# A nanobody's CDR3 against Gar1

The starting design is a nanobody that rests its CDR3 loop on Gar1, an H/ACA RNA-protein complex component from Archaeoglobaceae.

Target sequence: MLKRIGIVAKISKTGNIIVKAEYVPKIGADVVDKRLRKIGYVYDVIGPVSQPYVVVRPKDKNPDLSGSELFVVIEDGRGGKGKGKGGRKKGGRKGEGSRKGRNR

Starting nanobody: QVQLVESGGGLVQAGGSLRLSCAASRRTFRLLLMAWFRQAPGKEREFVAKIDLDDGSTTYGDSVKGRFTISRDNAEYLVYLQMDSLKPEDTAVYYCAANRVPLDFNDAELFSYWGQGTQVTVSS

The two are predicted to dock like this:
Amino acid sequence: MLKRIGIVAKISKTGNIIVKAEYVPKIGADVVDKRLRKIGYVYDVIGPVSQPYVVVRPKDKNPDLSGSELFVVIEDGRGGKGKGKGGRKKGGRKGEGSRKGRNR
Amino acid sequence: QVQLVESGGGLVQAGGSLRLSCAASRRTFRLLLMAWFRQAPGKEREFVAKIDLDDGSTTYGDSVKGRFTISRDNAEYLVYLQMDSLKPEDTAVYYCAANRVPLDFNDAELFSYWGQGTQVTVSS
């Protein structure tokens, strides 16, 4: 499932993308644009709690993304029910032991 | 959370010098960027200086370049601001700020951790 992070506010000289966040994603989550093109991944979350910013490290150089919306894929193993097959991977995820971890 | 504590503020004559210190209280929590900002009454918070704790590089605001020097202790949890040739317009509350990642931006809104500030007053 895709979740909108917010709008790109700045792009650093090294290409890191700073997103003014409306939603705070997990570190390491994949970041895509509205066309589902992979942009990079969540490197960190910075700024005050009242207005966080997400630092995205790009997969490839030189996108001009100022003003664009960016999204994360939120079906990671923490909250997803794997749709793998076999998988067998079980959703010990609901096991509760992992109390609601607080994101920053 | 990380707690930053500034010290070293006070009253100094124009042309004088003062050294500010910023200590971070959480040693198991790495900080990779530390900075100084200042705010004079009725003005917006202004970037003063920053130091990248990963590679040691420093950046200064135009109004203080050549007069102020940011440096760090070897312990990486203590950062200094040496302020020389002080002017009355340097009067402000000085704030220490920090992030866990390095940034090439000087915007206060991008900094995660803040101290409570120390007053510097430069008399004519």

Numbering is sequential along each chain, with no antibody scheme. All structures and outcomes here are computed predictions, untested by experiment.

The binder's L103, F105 and L110 cover a strand surface that includes the target's K10, I18, I46 and Y53. Around them, binder R100 and D107 form salt bridges with target D44 and K10, while D104, E109 and S112 hydrogen-bond to the target's K13 backbone, Y53 and G47 backbone, respectively. Each candidate is compared with its parent, the best design so far.

## The loop's polar edges

If N99Y/D104N/D107N is made, binding is likely to be far poorer. No reliable pose emerges. Binder N99 only grazed target I46, but the two aspartates met the K13 backbone and K10. Amides can still hydrogen-bond, yet cannot form a salt bridge, so lost charge is one plausible cause.

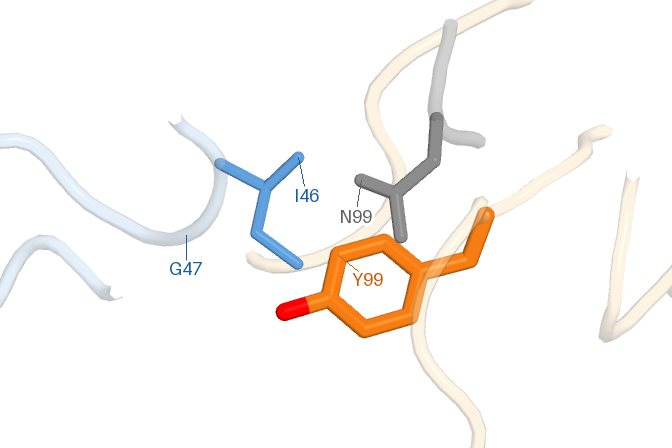
N99Y near target I46 and G47, with the old side chain gray, the new one orange and target residues blue. Dashes in these pictures mark polar contacts in a single prediction; only those that persist from model to model count as bonds in the text.

Predicted affinity for R100Q/F105L/D107S drops sharply, again without a dependable pose. The replacements remove the charges that paired with target D44 and K10, and shrink the ring lying on K10, I11, S12 and I18. Their effects cannot be separated.

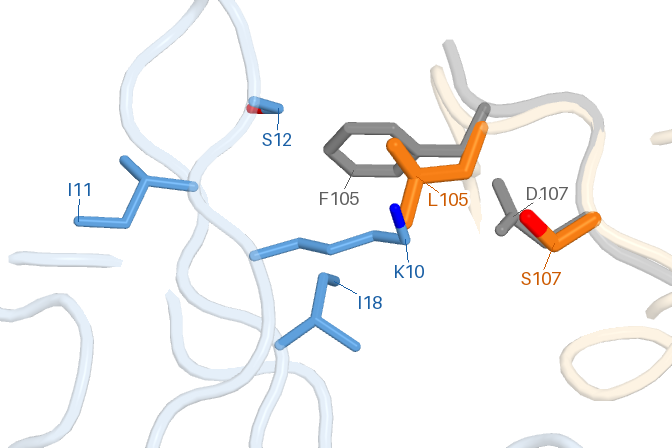
F105L and D107S, laid onto the parent's pose, with target K10, I11, S12 and I18.

The binder bearing L32K/R100T/D104E/F111M is predicted to engage the target more tightly, and becomes the parent. Its longer E104 keeps the bond to the target's K13 backbone and now lies against K13 as well as S12, which may help. Binder residue 32 stays off the interface, and 111 still just brushes target G47 and P48. The gain comes even though T100 gives up the D44 salt bridge and some packing on target Y43 and I46 disappears.

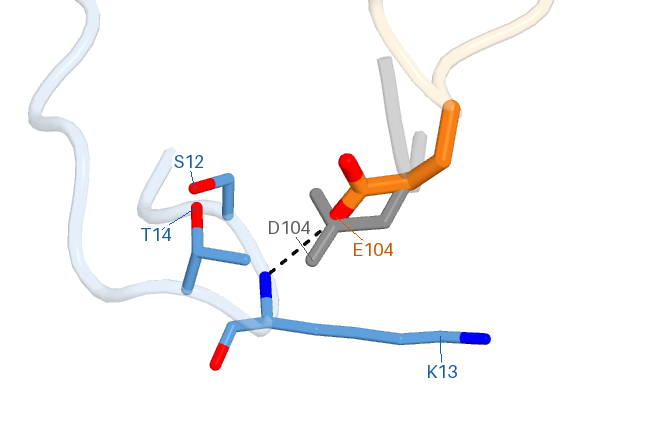
D104E beside target S12, K13 and T14.

If L103I/E109R is made, binding is expected to be much poorer, and the pose becomes uncertain. Binder L103 rested on target I18, while E109 hydrogen-bonded to and lay against Y53. Isoleucine branches closer to the backbone, and arginine replaces an acceptor with a positive donor; either could disturb the fit.

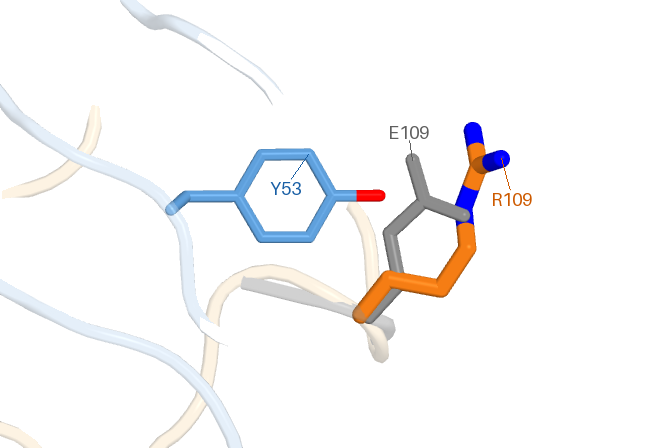
E109R, laid onto the parent's pose, with target Y53.

Predicted affinity for D107E/S112D falls steeply, with no trustworthy pose. Glutamate retains the charge that paired with target K10. Aspartate replaces a hydroxyl bonded to the target's G47 backbone, and might be repelled by backbone carbonyls or by D44 on that strand.

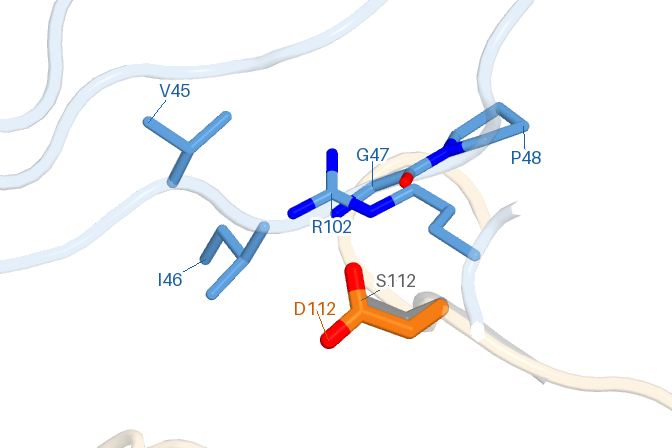
S112D, laid onto the parent's pose, with target V45, I46, G47 and P48.

## The hydrophobic face and its surroundings

The binder bearing L33G is predicted to hold the target less tightly and has no convincing pose. L33, in CDR1, made no lasting target contact, so the interface offers no explanation. Its side chain may support the nanobody's own loops.

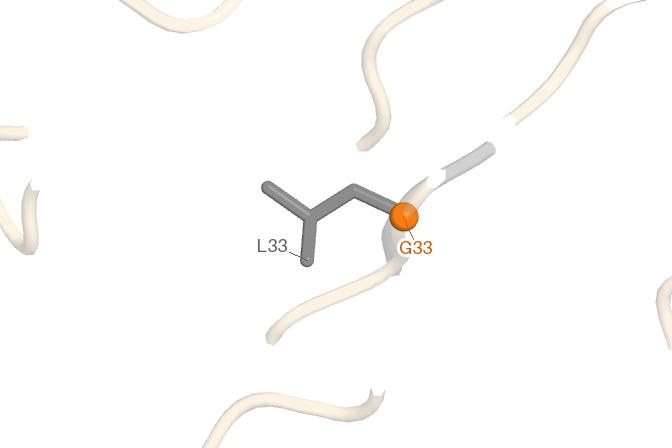
L33G, with no target residue close enough to draw.

If L103F/F105L/D107L is made, binding is likely to be far poorer, and the binder cannot be placed reliably. The side chain on target I18 grows, the one on K10, I11 and S12 shrinks, and the K10 salt bridge loses its acid. Both candidates with F105L also lack that acid, so leucine's own cost is unknown.

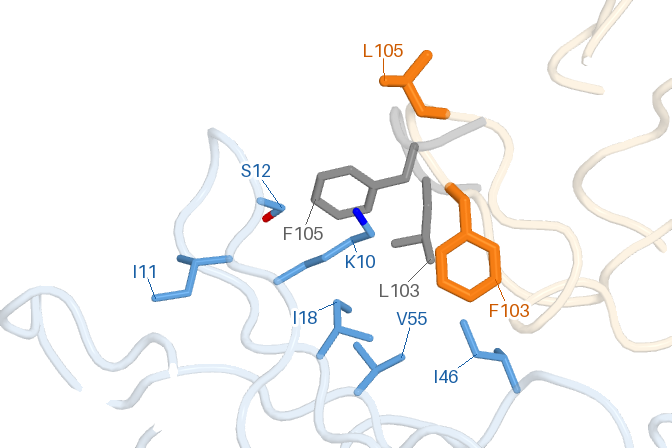
F105L and L103F, laid onto the parent's pose, with target K10, I11, S12, I18, I46 and V55.

Predicted affinity for L103F/S112K goes up, making this the parent. The pose shifts, and binder F103 spans target I18 and I46 where leucine reached only I18. K112 trades serine's G47 bond for a salt bridge with target D44, a hydrogen bond to the V45 backbone and packing on I46. Binder V101 also settles onto target Y43 and V55. Both replacements look useful, though this comparison cannot divide the credit.

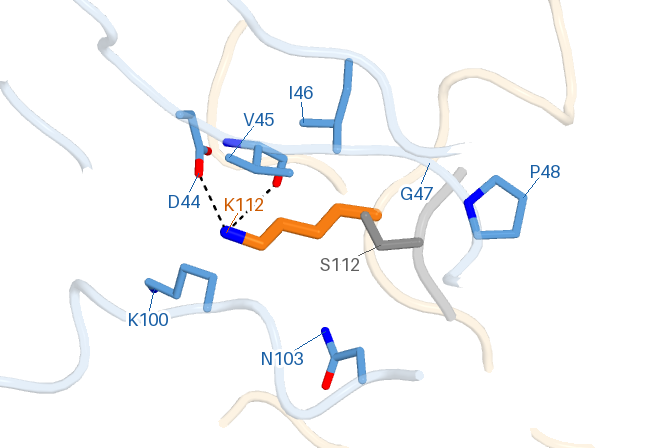
S112K with target D44, V45, I46, G47 and P48.

## The charged partners, target K10 and D44

The binder bearing D107Y is expected to engage the target far less tightly. Tyrosine lies against target K10 but cannot replace the salt bridge, and binder L110 loses its own K10 contact. This single replacement suggests that the lysine needs an opposite charge more than a ring to lean on.

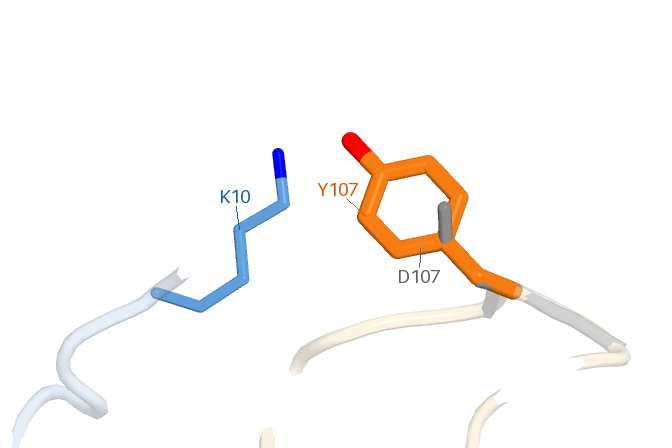
D107Y beside target K10.

If D52N/P102A/D107E is made, binding is likely to be better, and these replacements are carried forward. Binder E107 preserves the salt bridge to target K10, residue 52 stays clear of the target, and A102 grazes N16. At target Y43, the binder gains a hydrogen bond from its T100 backbone and loses V101's packing. Removing proline may let the loop adjust, though that is not isolated. Glutamate is tolerated here, pointing to S112D as the likelier problem in D107E/S112D.

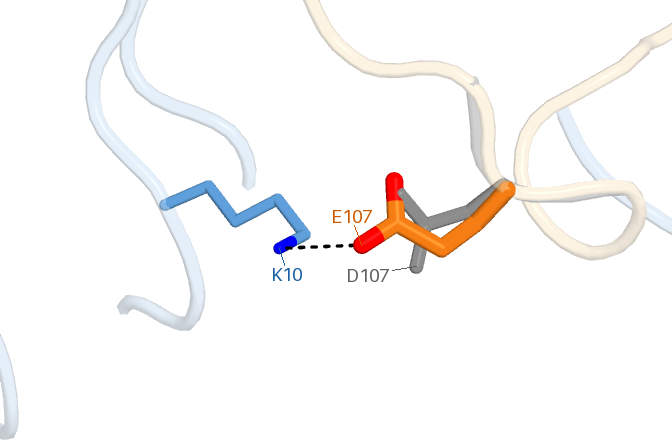
D107E beside target K10.

Predicted affinity for K112S goes down, so lysine stays. Serine recovers its bond to the target's G47 backbone but surrenders the contacts with D44, V45 and I46. The binder's T100 backbone bond to Y43 also goes, and V101's added packing on target Y43 and D44 apparently does not compensate. Lysine's reach and charge seem to suit this strand.

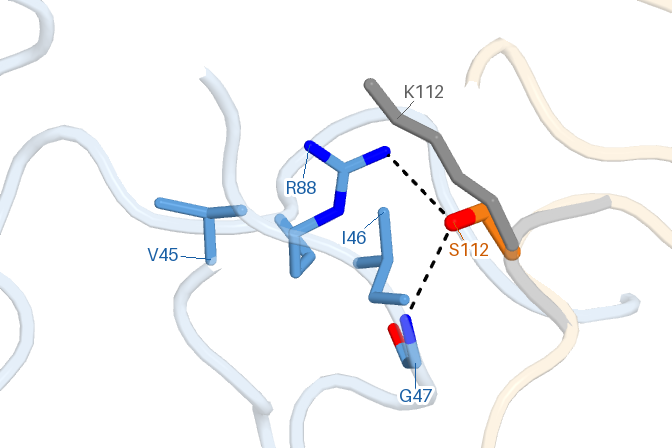
K112S, with the parent laid onto the new pose, near target V45, I46 and G47.

The binder bearing T100H is predicted to engage the target more tightly and takes over as parent. Histidine keeps the backbone bond to target Y43 but drops threonine's hydrogen bond to D44. The contacts do not explain this gain.

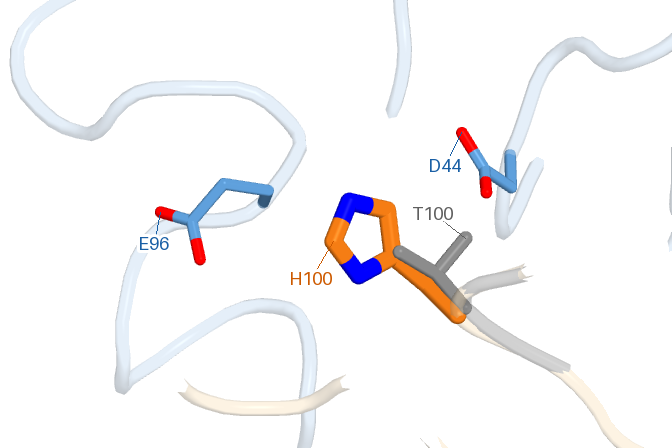
T100H, with the parent laid onto the new pose, near target D44 and E96.

## The flanks of the interface

If R27K/D54E/V101I is made, binding is likely to be comparable, and the parent is kept. Binder residues 27 and 54 retain their charges and make no regular target contact. I101 touches target V55 but not Y43, whereas valine touched both, and binder K112 loses its V45 bond. The extra carbon brings no evident benefit.

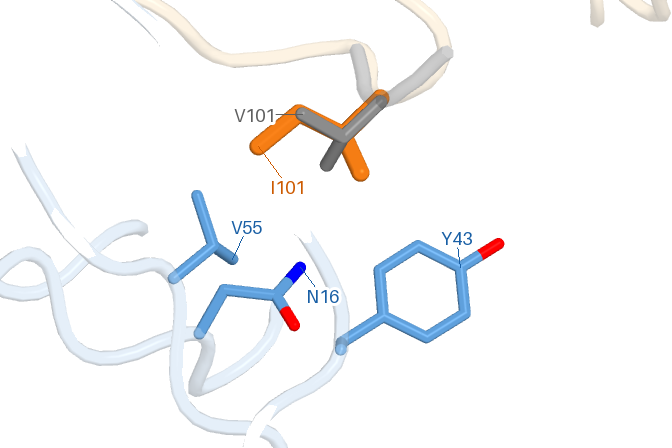
V101I with target N16, Y43 and V55.

Predicted affinity for M111L stays about the same, so methionine remains. Either residue hydrogen-bonds to target G47 backbone to backbone, which probably explains the tolerance. Binder L110 adds packing on target I46 without a clear payoff.

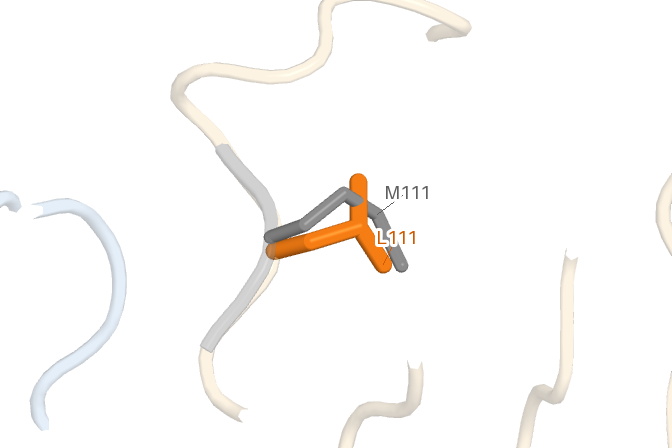
M111L, with no target residue close enough to draw.

The binder bearing E104D/K112S is expected to engage the target much less tightly. Its D104 keeps glutamate's contacts with target S12 and K13, while S112 again exchanges lysine's contacts for the G47 bond. The pose shifts: binder H100 loses target Y43, F103 leaves I18, and V101 moves from V55 toward D44 and I46. Losing lysine probably contributes, as it hurt alone, but the shorter acid may add to the damage.

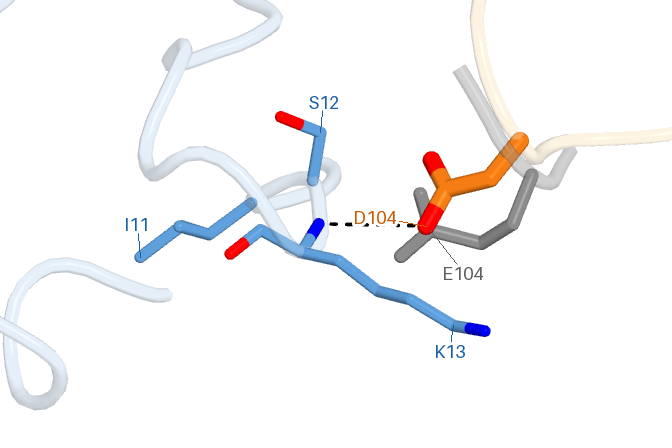
E104D beside target I11, S12 and K13.

If R30Y/E107Y/M111S is made, binding is likely to be far poorer, with no credible pose. Binder R30 had no stable target contact, and M111 bonded to G47 through its backbone. Removing the acid that pairs with target K10 is the leading suspect, given the D107Y result.

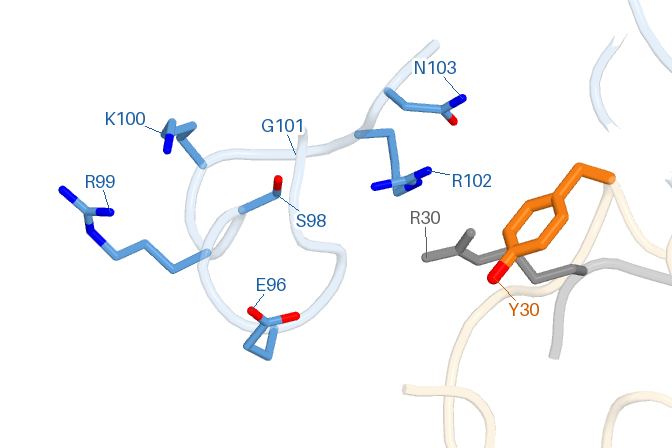
R30Y near target residues E96 and S98 through N103.

## What the Gar1 surface asks for

The best design is the T100H candidate, which has a confidently modelled interface and is predicted to bind far better than the start. Overall it carries L32K/D52N/R100H/P102A/L103F/D104E/D107E/F111M/S112K.

Final nanobody: QVQLVESGGGLVQAGGSLRLSCAASRRTFRLKLMAWFRQAPGKEREFVAKINLDDGSTTYGDSVKGRFTISRDNAEYLVYLQMDSLKPEDTAVYYCAANHVAFEFNEAELMKYWGQGTQVTVSS

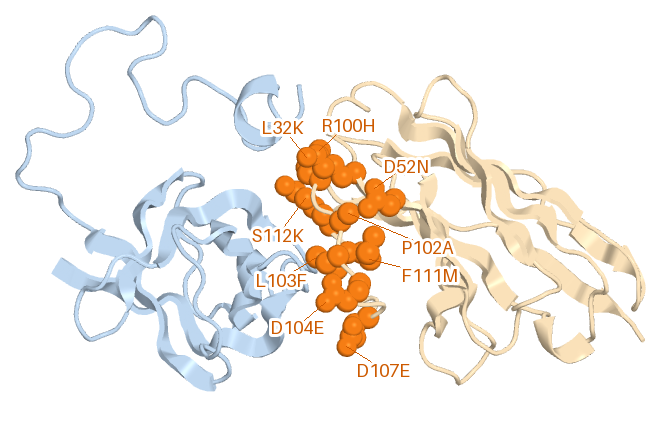
The whole final complex, with the target pale blue, the binder pale orange and side chains that differ from the start as orange spheres.

The predictions favor a CDR3 with an acid at 107 for target K10 and a lysine at 112 for target D44, V45 and I46. Histidine is preferred to threonine at binder position 100, for unclear reasons. The favored design also places V101 on target Y43 and V55, F103 on I18 and I46, F105 on K10 through S12, and L110 on K10 and Y53. Its E104 and E109 hydrogen-bond to the target's K13 backbone and Y53. Support for these individual side chains is weaker, since none is tested alone. Position 111 accepts methionine or leucine.

The predictions argue against neutral residues at binder position 107, serine or probably aspartate at 112, and glycine at 33, even though that position has no steady contact with the target.